The site to be covered on the molybdopterin synthase catalytic subunit from Actinomycetota mixes aromatic and aliphatic side chains with acids, bases and exposed backbone. An 80-residue helical minibinder has to shield the nonpolar patches without stranding the polar groups around them. All structures here are models, so every effect on binding is computed rather than measured.

Target sequence: MPELVYAVVTDAPVHIQELSKLVANPHSGAVVTFCGDVRDHDGGKEVASLLYEIHPSAPEQIKLITQSVIGRFEIEKVAVAHRYGDIAIGETAFAVAVSAAHRQAAFDACAAIVDEVKAKLPIWKHQKFTDGSDEWVNCA

Starting binder: NDLEKAIEIADEYADLIENADPDDLEELLEEAYDLAAEFQRQAKRISRRYGYDPELKELLKELRKASFKLYSFVDEAKKQ

Structure prediction before any mutation:
């Protein structure tokens, strides 16, 4: 069974190198990572600021969502983190690391984890743009 | 667009969860959570299709509210 070794929703910085280290092990020839970093543009507009707000259940839900996915894949370890609060442009909002014996399973699992978390995690972002407009968007 | 329906449906789940037979509760909570996630997905689709339309800002806020109500009902029920 795959092991979820790290799953957090946090207001602290998220660093993919730490997640990658957590999933490394002697049985895994592959590590696949994903970073969802805050961009300076969205929808063709320049971003002035970005805030992620969570429902209080999000820390528990990221664990449940990820666990519902990883059992379908021949992988070893998974680490996942989503940041909330005020996040600076260029910083990581969402990170996933997957280790597996073989690379294809690690790629497939990473993609599935990213898709399922983005679909189900109770988190919304509020973007303000330099032209003074704003929006609330579900999914980081 | 079913903005009024989304909030009404969320409120109906509050009553259903409160009165549920213990044997049915787990499935009902899964249904409520899936609905909350669906409201989030609908809000994302609307945002992508219509962009930054001021007339849709209120709809998106109400979808966020409905989804978070459902998440709260589920979370509170699990803690009992």
């Amino acid at each position: 069974m795959p092991e979820l070794v790290y799953a957090v929703v946090t207001d602290a910085p998220v660093h993919i190198q730490e997640l990658s280290k957590l999933v490394a092990n002697p049985h895994s020839g592959a590590v696949v990572t994903f970073c969802g970093d805050v961009r300076d543009h969205d929808g063709g507009k320049e971003v002035a600021s970005l805030l992620y707000e969570i429902h209080p259940s999000a820390p528990e839900q990221i664990k449940l969502i990820t666990q519902s996915v990883i059992g379908r894949f021949e992988i070893e370890k998974v680490a996942v983190a989503h940041r909330y609060g005020d996040i600076a442009i260029g910083e990581t909002a969402f990170a996933v690391a997957v280790s597996a014996a073989h690379r294809q399973a690690a790629f497939d699992a990473c993609a599935a984890i990213v898709d399922e978390v983005k679909a189900k995690l109770p988190i919304w972002k509020h973007q303000k743009f330099t032209d003074g407009s704003d929006e609330w968007v579900n999914c980081a | 667009n079913d903005l009024e329906k989304a909030i009404e449906i969320a409120d109906e789940y509050a009553d259903l969860i409160e009165n549920a037979d213990p044997d049915d509760l787990e499935e009902l909570l899964e249904e409520a959570y899936d609905l909350a996630a669906e409201f989030q997905r609908q809000a994302k689709r609307i945002s992508r299709r219509y962009g930054y339309d001021p007339e849709l800002k209120e709809l998106l806020k109400e979808l966020r509210k409905a989804s978070f109500k459902l998440y709260s009902f589920v979370d509170e029920a699990k803690k009992q």

At the outset, the binder's second and third helices surround target W124, while binder Y52, in the loop between them, reaches target D42 and its neighbors. Mutations always refer to the binder, and each variant is made from and compared with the running best, initially the starting design.

R64S shortens a third-helix arginine that lies against target W124 and W136. Predicted affinity is about the same, and the starting design stays. The serine only grazes target W124 and N138, while nearby contacts are both gained and lost, suggesting that the long side chain is dispensable in this setting.

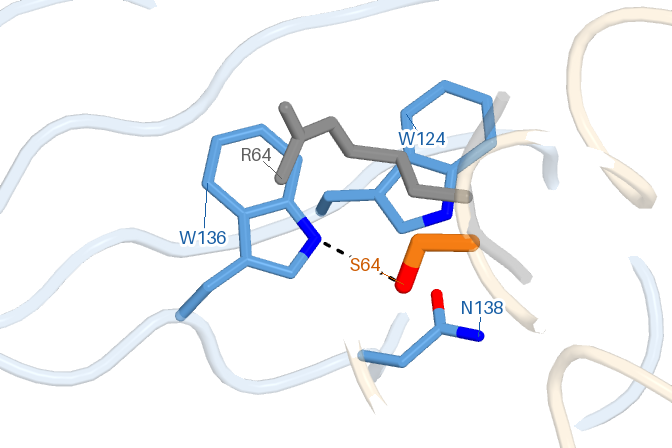
R64S beside target W124, W136 and N138, with the old side chain gray, the new one orange and target residues blue. These views use one predicted model apiece and draw its polar contacts as dashes; a bond that most other predictions lack is treated as absent in the text.

D34Q+R41E+R64L+F68L changes two second-helix residues that brush target K120 and A119, along with R64 and binder F68, which rests on target I54, H55 and W124. The calculation strongly disfavors this variant, and it is dropped. No reliable binding mode emerges. Losing the aromatic ring at 68 may matter, but the four mutations cannot be separated.

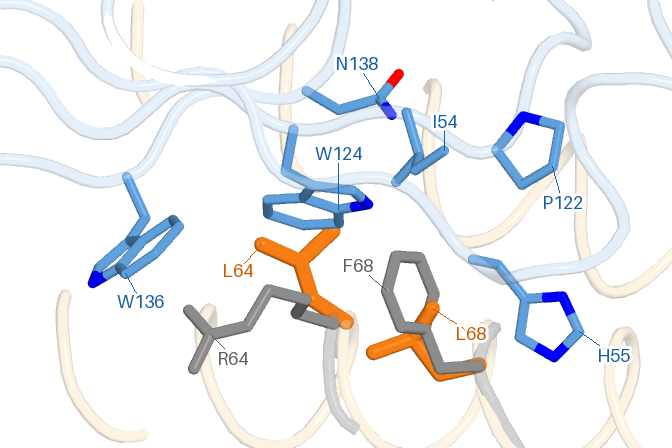
F68L and R64L laid onto the earlier design's pose, near target I54, H55, W124 and W136.

Q40K replaces a second-helix glutamine that hydrogen bonds to target W124 and the L121 backbone, and touches N138. Predicted affinity rises, making this the running best. The lysine donates hydrogen bonds to the backbone of target K118 and L121 while keeping contact with W124 and N138. Carbonyls at the end of a helix attract positive charge, which probably suits the amine, and the hydrocarbon stem can still lie along the tryptophan.

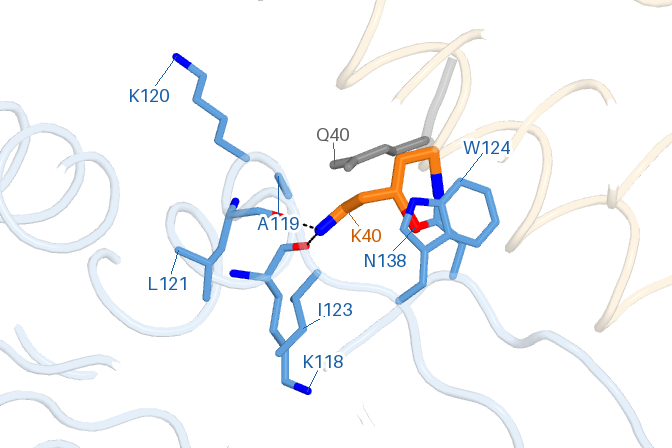
Q40K with target K118, L121, W124 and N138.

L60I+L63I+S67D+F68H alters the third helix, where the two leucines skim target W124, S67 sits against it, and F68 contacts both it and H55. The result is a far poorer predicted binder and is set aside. The model cannot place it with confidence. An acid and a more polar ring beside the tryptophan are plausible liabilities, though neither is isolated here.

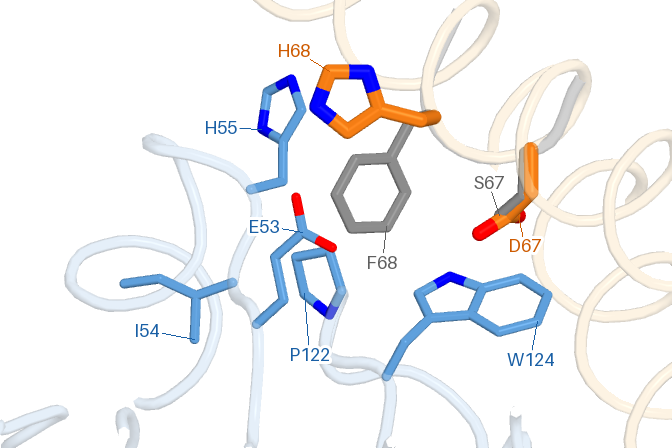
F68H and S67D laid onto the earlier design's pose, near target H55, P122 and W124.

Y33L+K40R+K57T+D75N touches widely spaced sites. Besides K40, it replaces binder Y33, which hydrogen bonds to target Q61 and the K120 backbone; K57, which pairs with target D134; and D75, which lies against target H55 and S57. Predicted affinity falls sharply, and the variant is discarded. No dependable pose is found, perhaps because several polar anchors change at once.

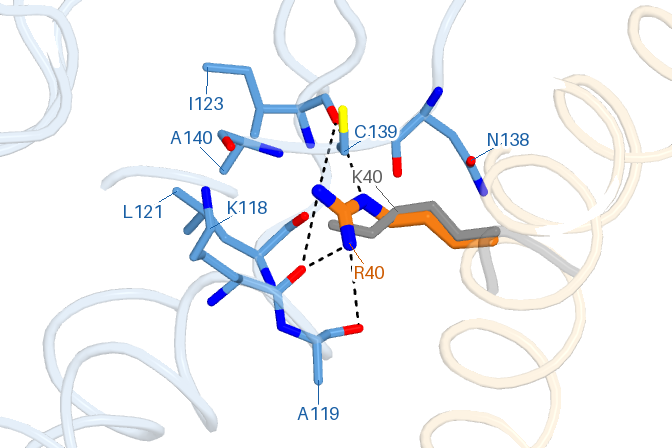
K40R with target K118, A119, L121, I123 and N138.

K40V puts a short, branched side chain in place of the lysine that reaches the target's K118 and L121 backbone. This is predicted to weaken binding greatly, so the lysine stays. The placement of the binder becomes uncertain. Valine has neither the reach nor a side-chain donor for those carbonyls, and it is less comfortable in a helix.

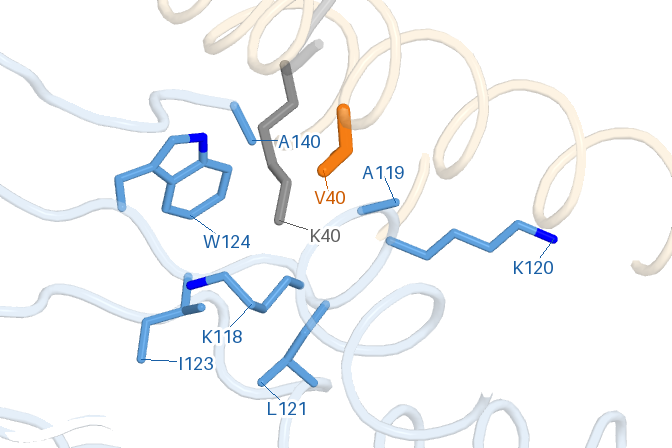
K40V with target K118, L121, I123 and W124.

S67H enlarges the small third-helix residue next to target W124. It is heavily disfavored by the calculation and is not kept. With no trustworthy complex to inspect, the cause is an inference: there may be too little room for a ring beside the tryptophan.

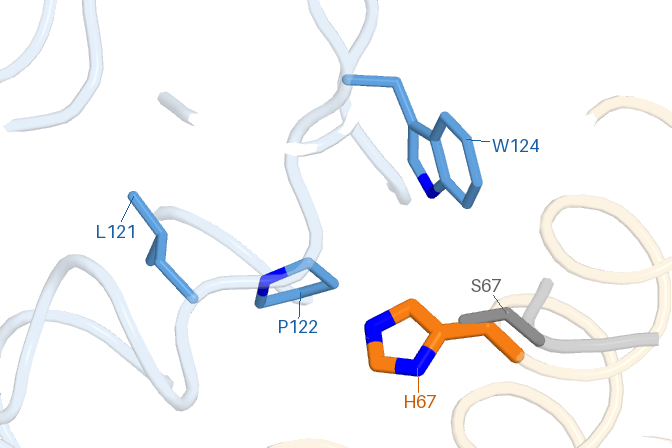
S67H with target L121, P122 and W124.

K40E reverses the charge of the residue that bonds to the target backbone at K118 and L121. Predicted affinity drops steeply, and the running best is unchanged. The model settles on no clear arrangement. A carboxylate cannot donate hydrogen bonds to carbonyls and would tend to repel them, which fits the computed preference for lysine over glutamine, and for both over valine or glutamate.

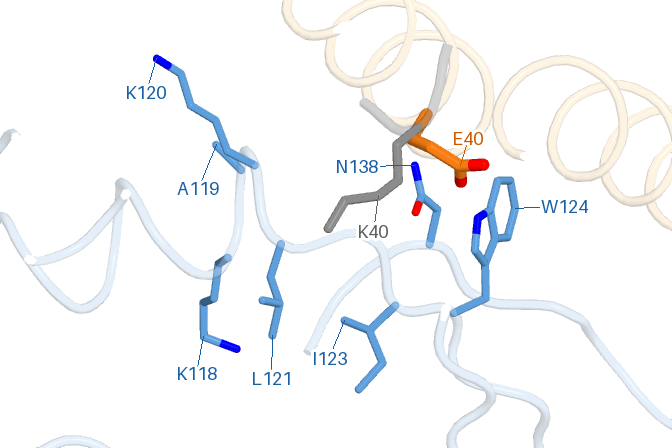
K40E laid onto the earlier design's pose, near target K118, L121, W124 and N138.

K40R+Y52P+K57R+R64G exchanges two lysines for arginines and removes two large side chains. Binder Y52 hydrogen bonds to the target's D42 backbone and contacts K45, F129 and E135, while binder R64 now pairs with target E53 as well as touching W124 and W136. This variant is a poorer predicted binder and is dropped. R40 bonds to the backbone of target K118, A119, L121 and I123, and R57 keeps the salt bridge to target D134, but P52 and G64 make no lasting contact. Those losses, or glycine loosening the helix, likely outweigh anything the arginines offer.

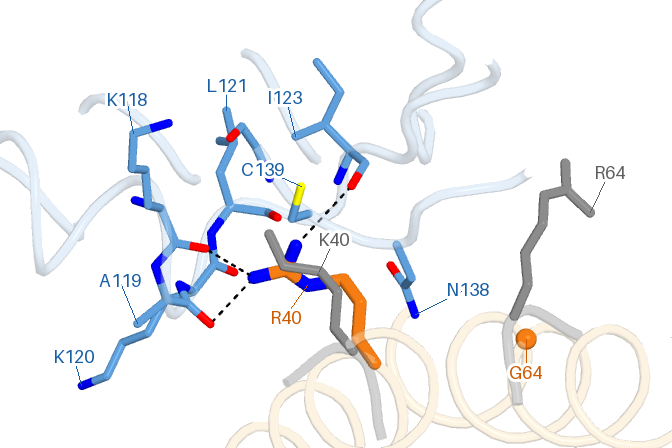
K40R and R64G, with target K118, A119, L121, I123 and N138.

F68K swaps the ring lying on target H55 and W124 for a flexible cation. The calculation disfavors it, and phenylalanine remains. The lysine forms a salt bridge with target E53 and still touches W124, but loses H55, and binder S67 and Y52 also lose contacts. An exposed ion pair seems not to repay the loss of a broad, flat surface.

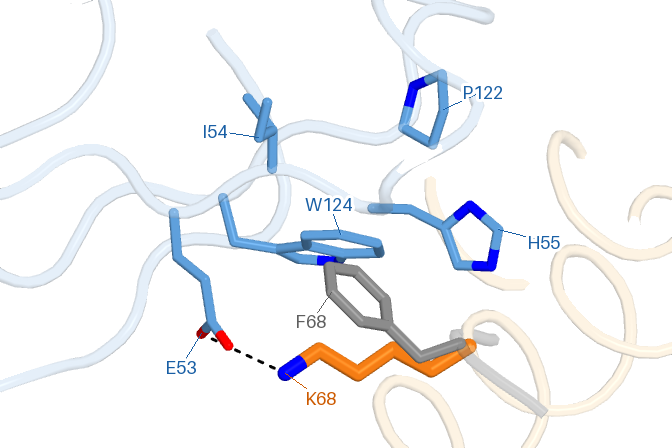
F68K with target E53, H55 and W124.

F68N places a small amide at the same position between target H55 and W124. Predicted affinity falls, so this too is left behind. The asparagine hydrogen bonds to target W124 but no longer covers either ring, and binder D75 loses its contact with target H55. Together with the lysine result, this suggests that nonpolar coverage is worth more here than a polar interaction.

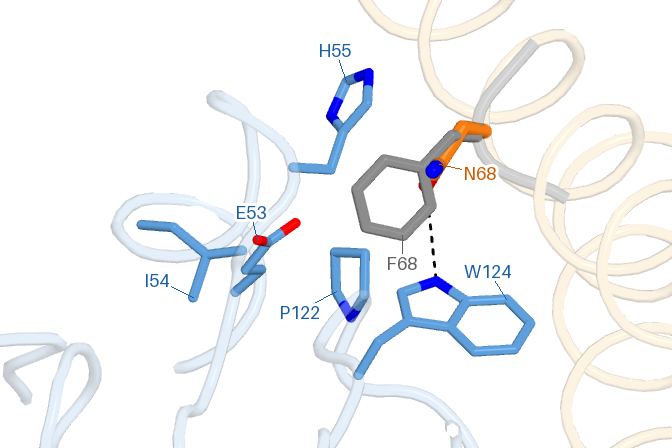
F68N with target E53, H55 and W124.

L3Y+A14G+K44E+K61D combines two first-helix mutations with two charge reversals. Of the old residues, only binder K44, on the second helix, steadily touches the target, at C139. The set is predicted to strengthen binding and becomes the running best. E44 still meets target C139, D61 grazes target W136, and binder S67 gains a hydrogen bond to target W124, while Y3 and G14 stay out of contact. These small changes do not clearly explain the gain, and no single mutation can claim it.

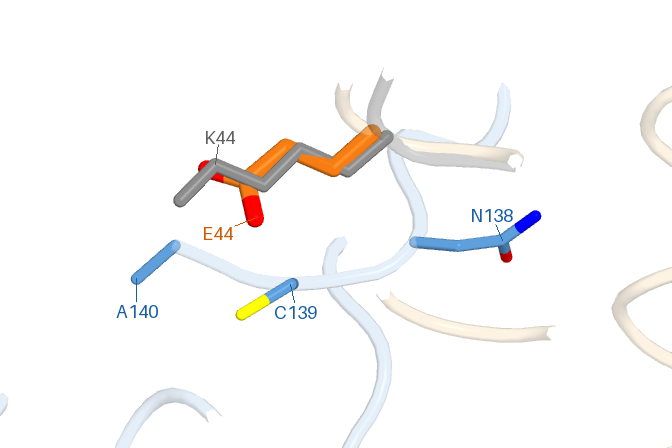
K44E with target N138, C139 and A140.

E44D removes one methylene from the glutamate that touches target C139. It gives a poorer predicted binder, so glutamate is retained. The aspartate makes no consistent contact, and the hydrogen bond from binder S67 to target W124 disappears. Since lysine and glutamate both reach the cysteine despite opposite charges, length probably matters here, though aspartate's weaker helix preference may contribute.

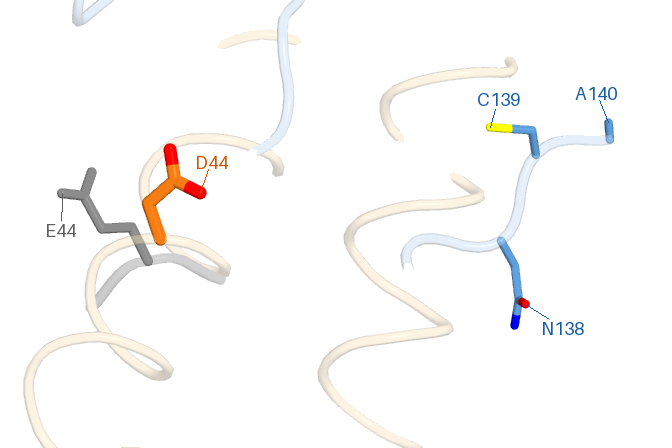
E44D with target N138, C139 and A140.

N1Q+L35V+K57S+F73Y changes the binder's N-terminus and its second and third helices. None of these residues has a steady target contact in the running best, where K57 no longer pairs with target D134. Predicted affinity rises substantially, and all four mutations are carried forward. The new residues do not touch the target consistently either, but the interface shifts. Binder Y33 gains contact with target K120, S47 with target C139, and G51 makes a backbone hydrogen bond with target K45. Meanwhile, binder A37 leaves target K120, and K40 loses its L121 hydrogen bond and its contact against N138. An indirect change in how the helices sit is plausible, but the contacts do not show which mutation is responsible.

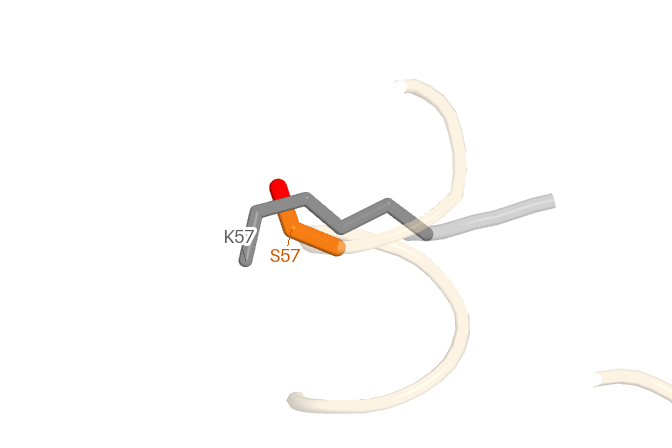
K57S, with no target residue close enough to be drawn.

K40R+A43N+S67P+D75P alters binder K40, now lying against target I123 and W124; A43, which also touches W124; S67, which just brushes it; and D75, which rests on target S57 near the like-charged E60. The calculation disfavors the combination by a wide margin, and it is rejected. No convincing pose results. Two prolines probably disrupt the third helix, although crowding from N43 or R40 cannot be excluded.

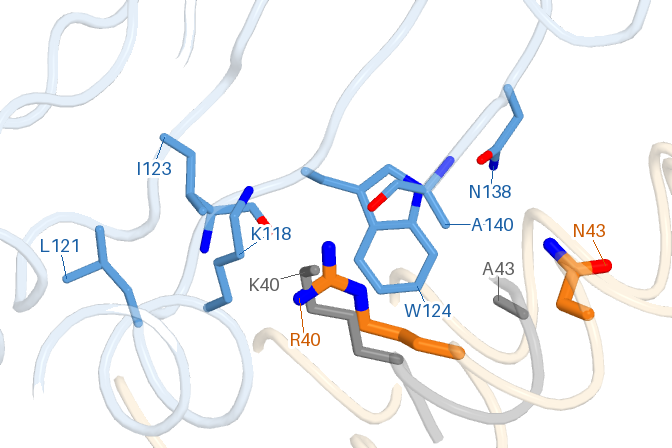
K40R and A43N laid onto the earlier design's pose, near target L121, I123, W124 and N138.

Y71E replaces a third-helix tyrosine that covers target H55 and P122. This variant is a much poorer predicted binder and is not adopted. It docks differently, with the glutamate forming a salt bridge to target K63. The tyrosine ring likely helps hold the original orientation, and a new ion pair in another pose does not compensate.

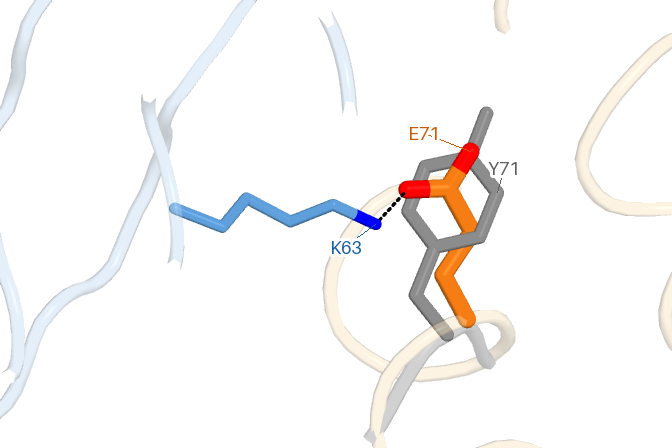
Y71E with target K63, the old binder laid onto the new pose.

K40M+L60Q+D61T+R64Y changes the lysine against target I123 and W124, plus three third-helix residues. Binder L60 and D61 now hydrogen bond to target N138, and R64 pairs with target E53 while touching W124. Binding is predicted to weaken markedly, and the running best stands. The pose is too uncertain to read. Removing both positive charges while disturbing the N138 contacts could explain the loss, but individual effects are unresolved.

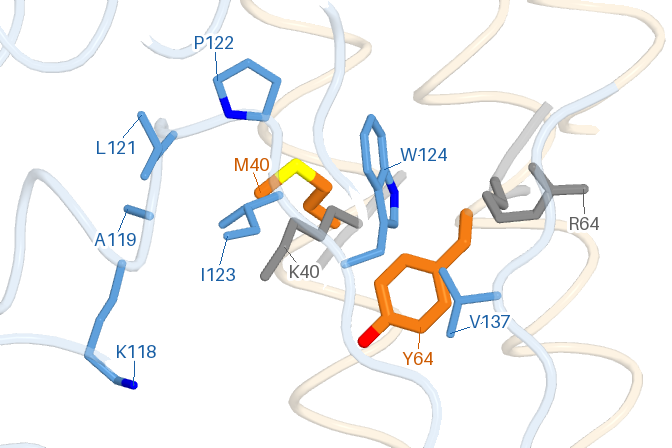
K40M and R64Y, with target L121, P122, I123 and W124.

The best design overall carries N1Q+L3Y+A14G+L35V+Q40K+K44E+K57S+K61D+F73Y. It is a far better predicted binder than the start, and its interface is modeled with confidence.

Final binder: QDYEKAIEIADEYGDLIENADPDDLEELLEEAYDVAAEFKRQAERISRRYGYDPELSELLDELRKASFKLYSYVDEAKKQ

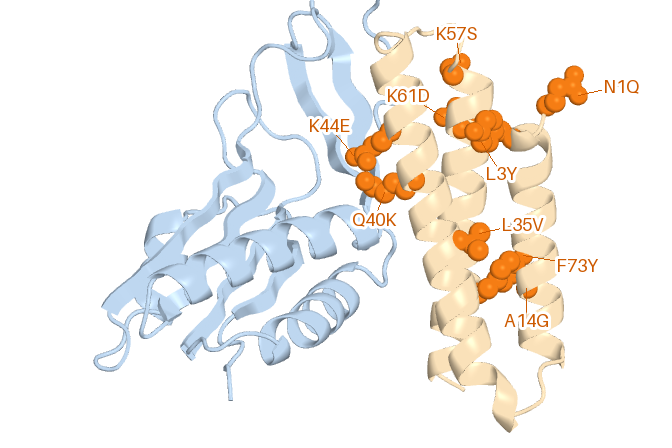
The whole final complex, with the target pale blue, the binder pale orange and side chains that differ from the start as orange spheres.

The predictions favor a binder that encloses target W124 and covers the neighboring H55 and P122 with aromatic rings, here F68 and Y71. They favor lysine at binder position 40, probably for its length and positive donor group, although in the final model it lies along target I123 and W124 without its earlier L121 bond. Small residues at 43 and 67 appear to leave room for the tryptophan, with direct evidence only for 67. Position 44 prefers glutamate to aspartate, apparently to reach the target's C-terminus.

Around this core, binder Y33 meets target Q61 and K120, Y52 meets the D42 loop and F129, and S72 hydrogen bonds to H55. Binder S47, L60 and D61 engage target N138. None of these is tested alone, so they are contacts to preserve provisionally. Binder R64 pairs with target E53, yet serine is tolerated there in the starting design. Positions outside the interface also deserve attention, since the largest predicted gain comes from a group of them.

The calculations argue against trading either central aromatic ring for a salt bridge or hydrogen bond, placing valine or an acid at 40, adding bulk at 67, shortening 44 and, less directly, putting proline in the contacting helices.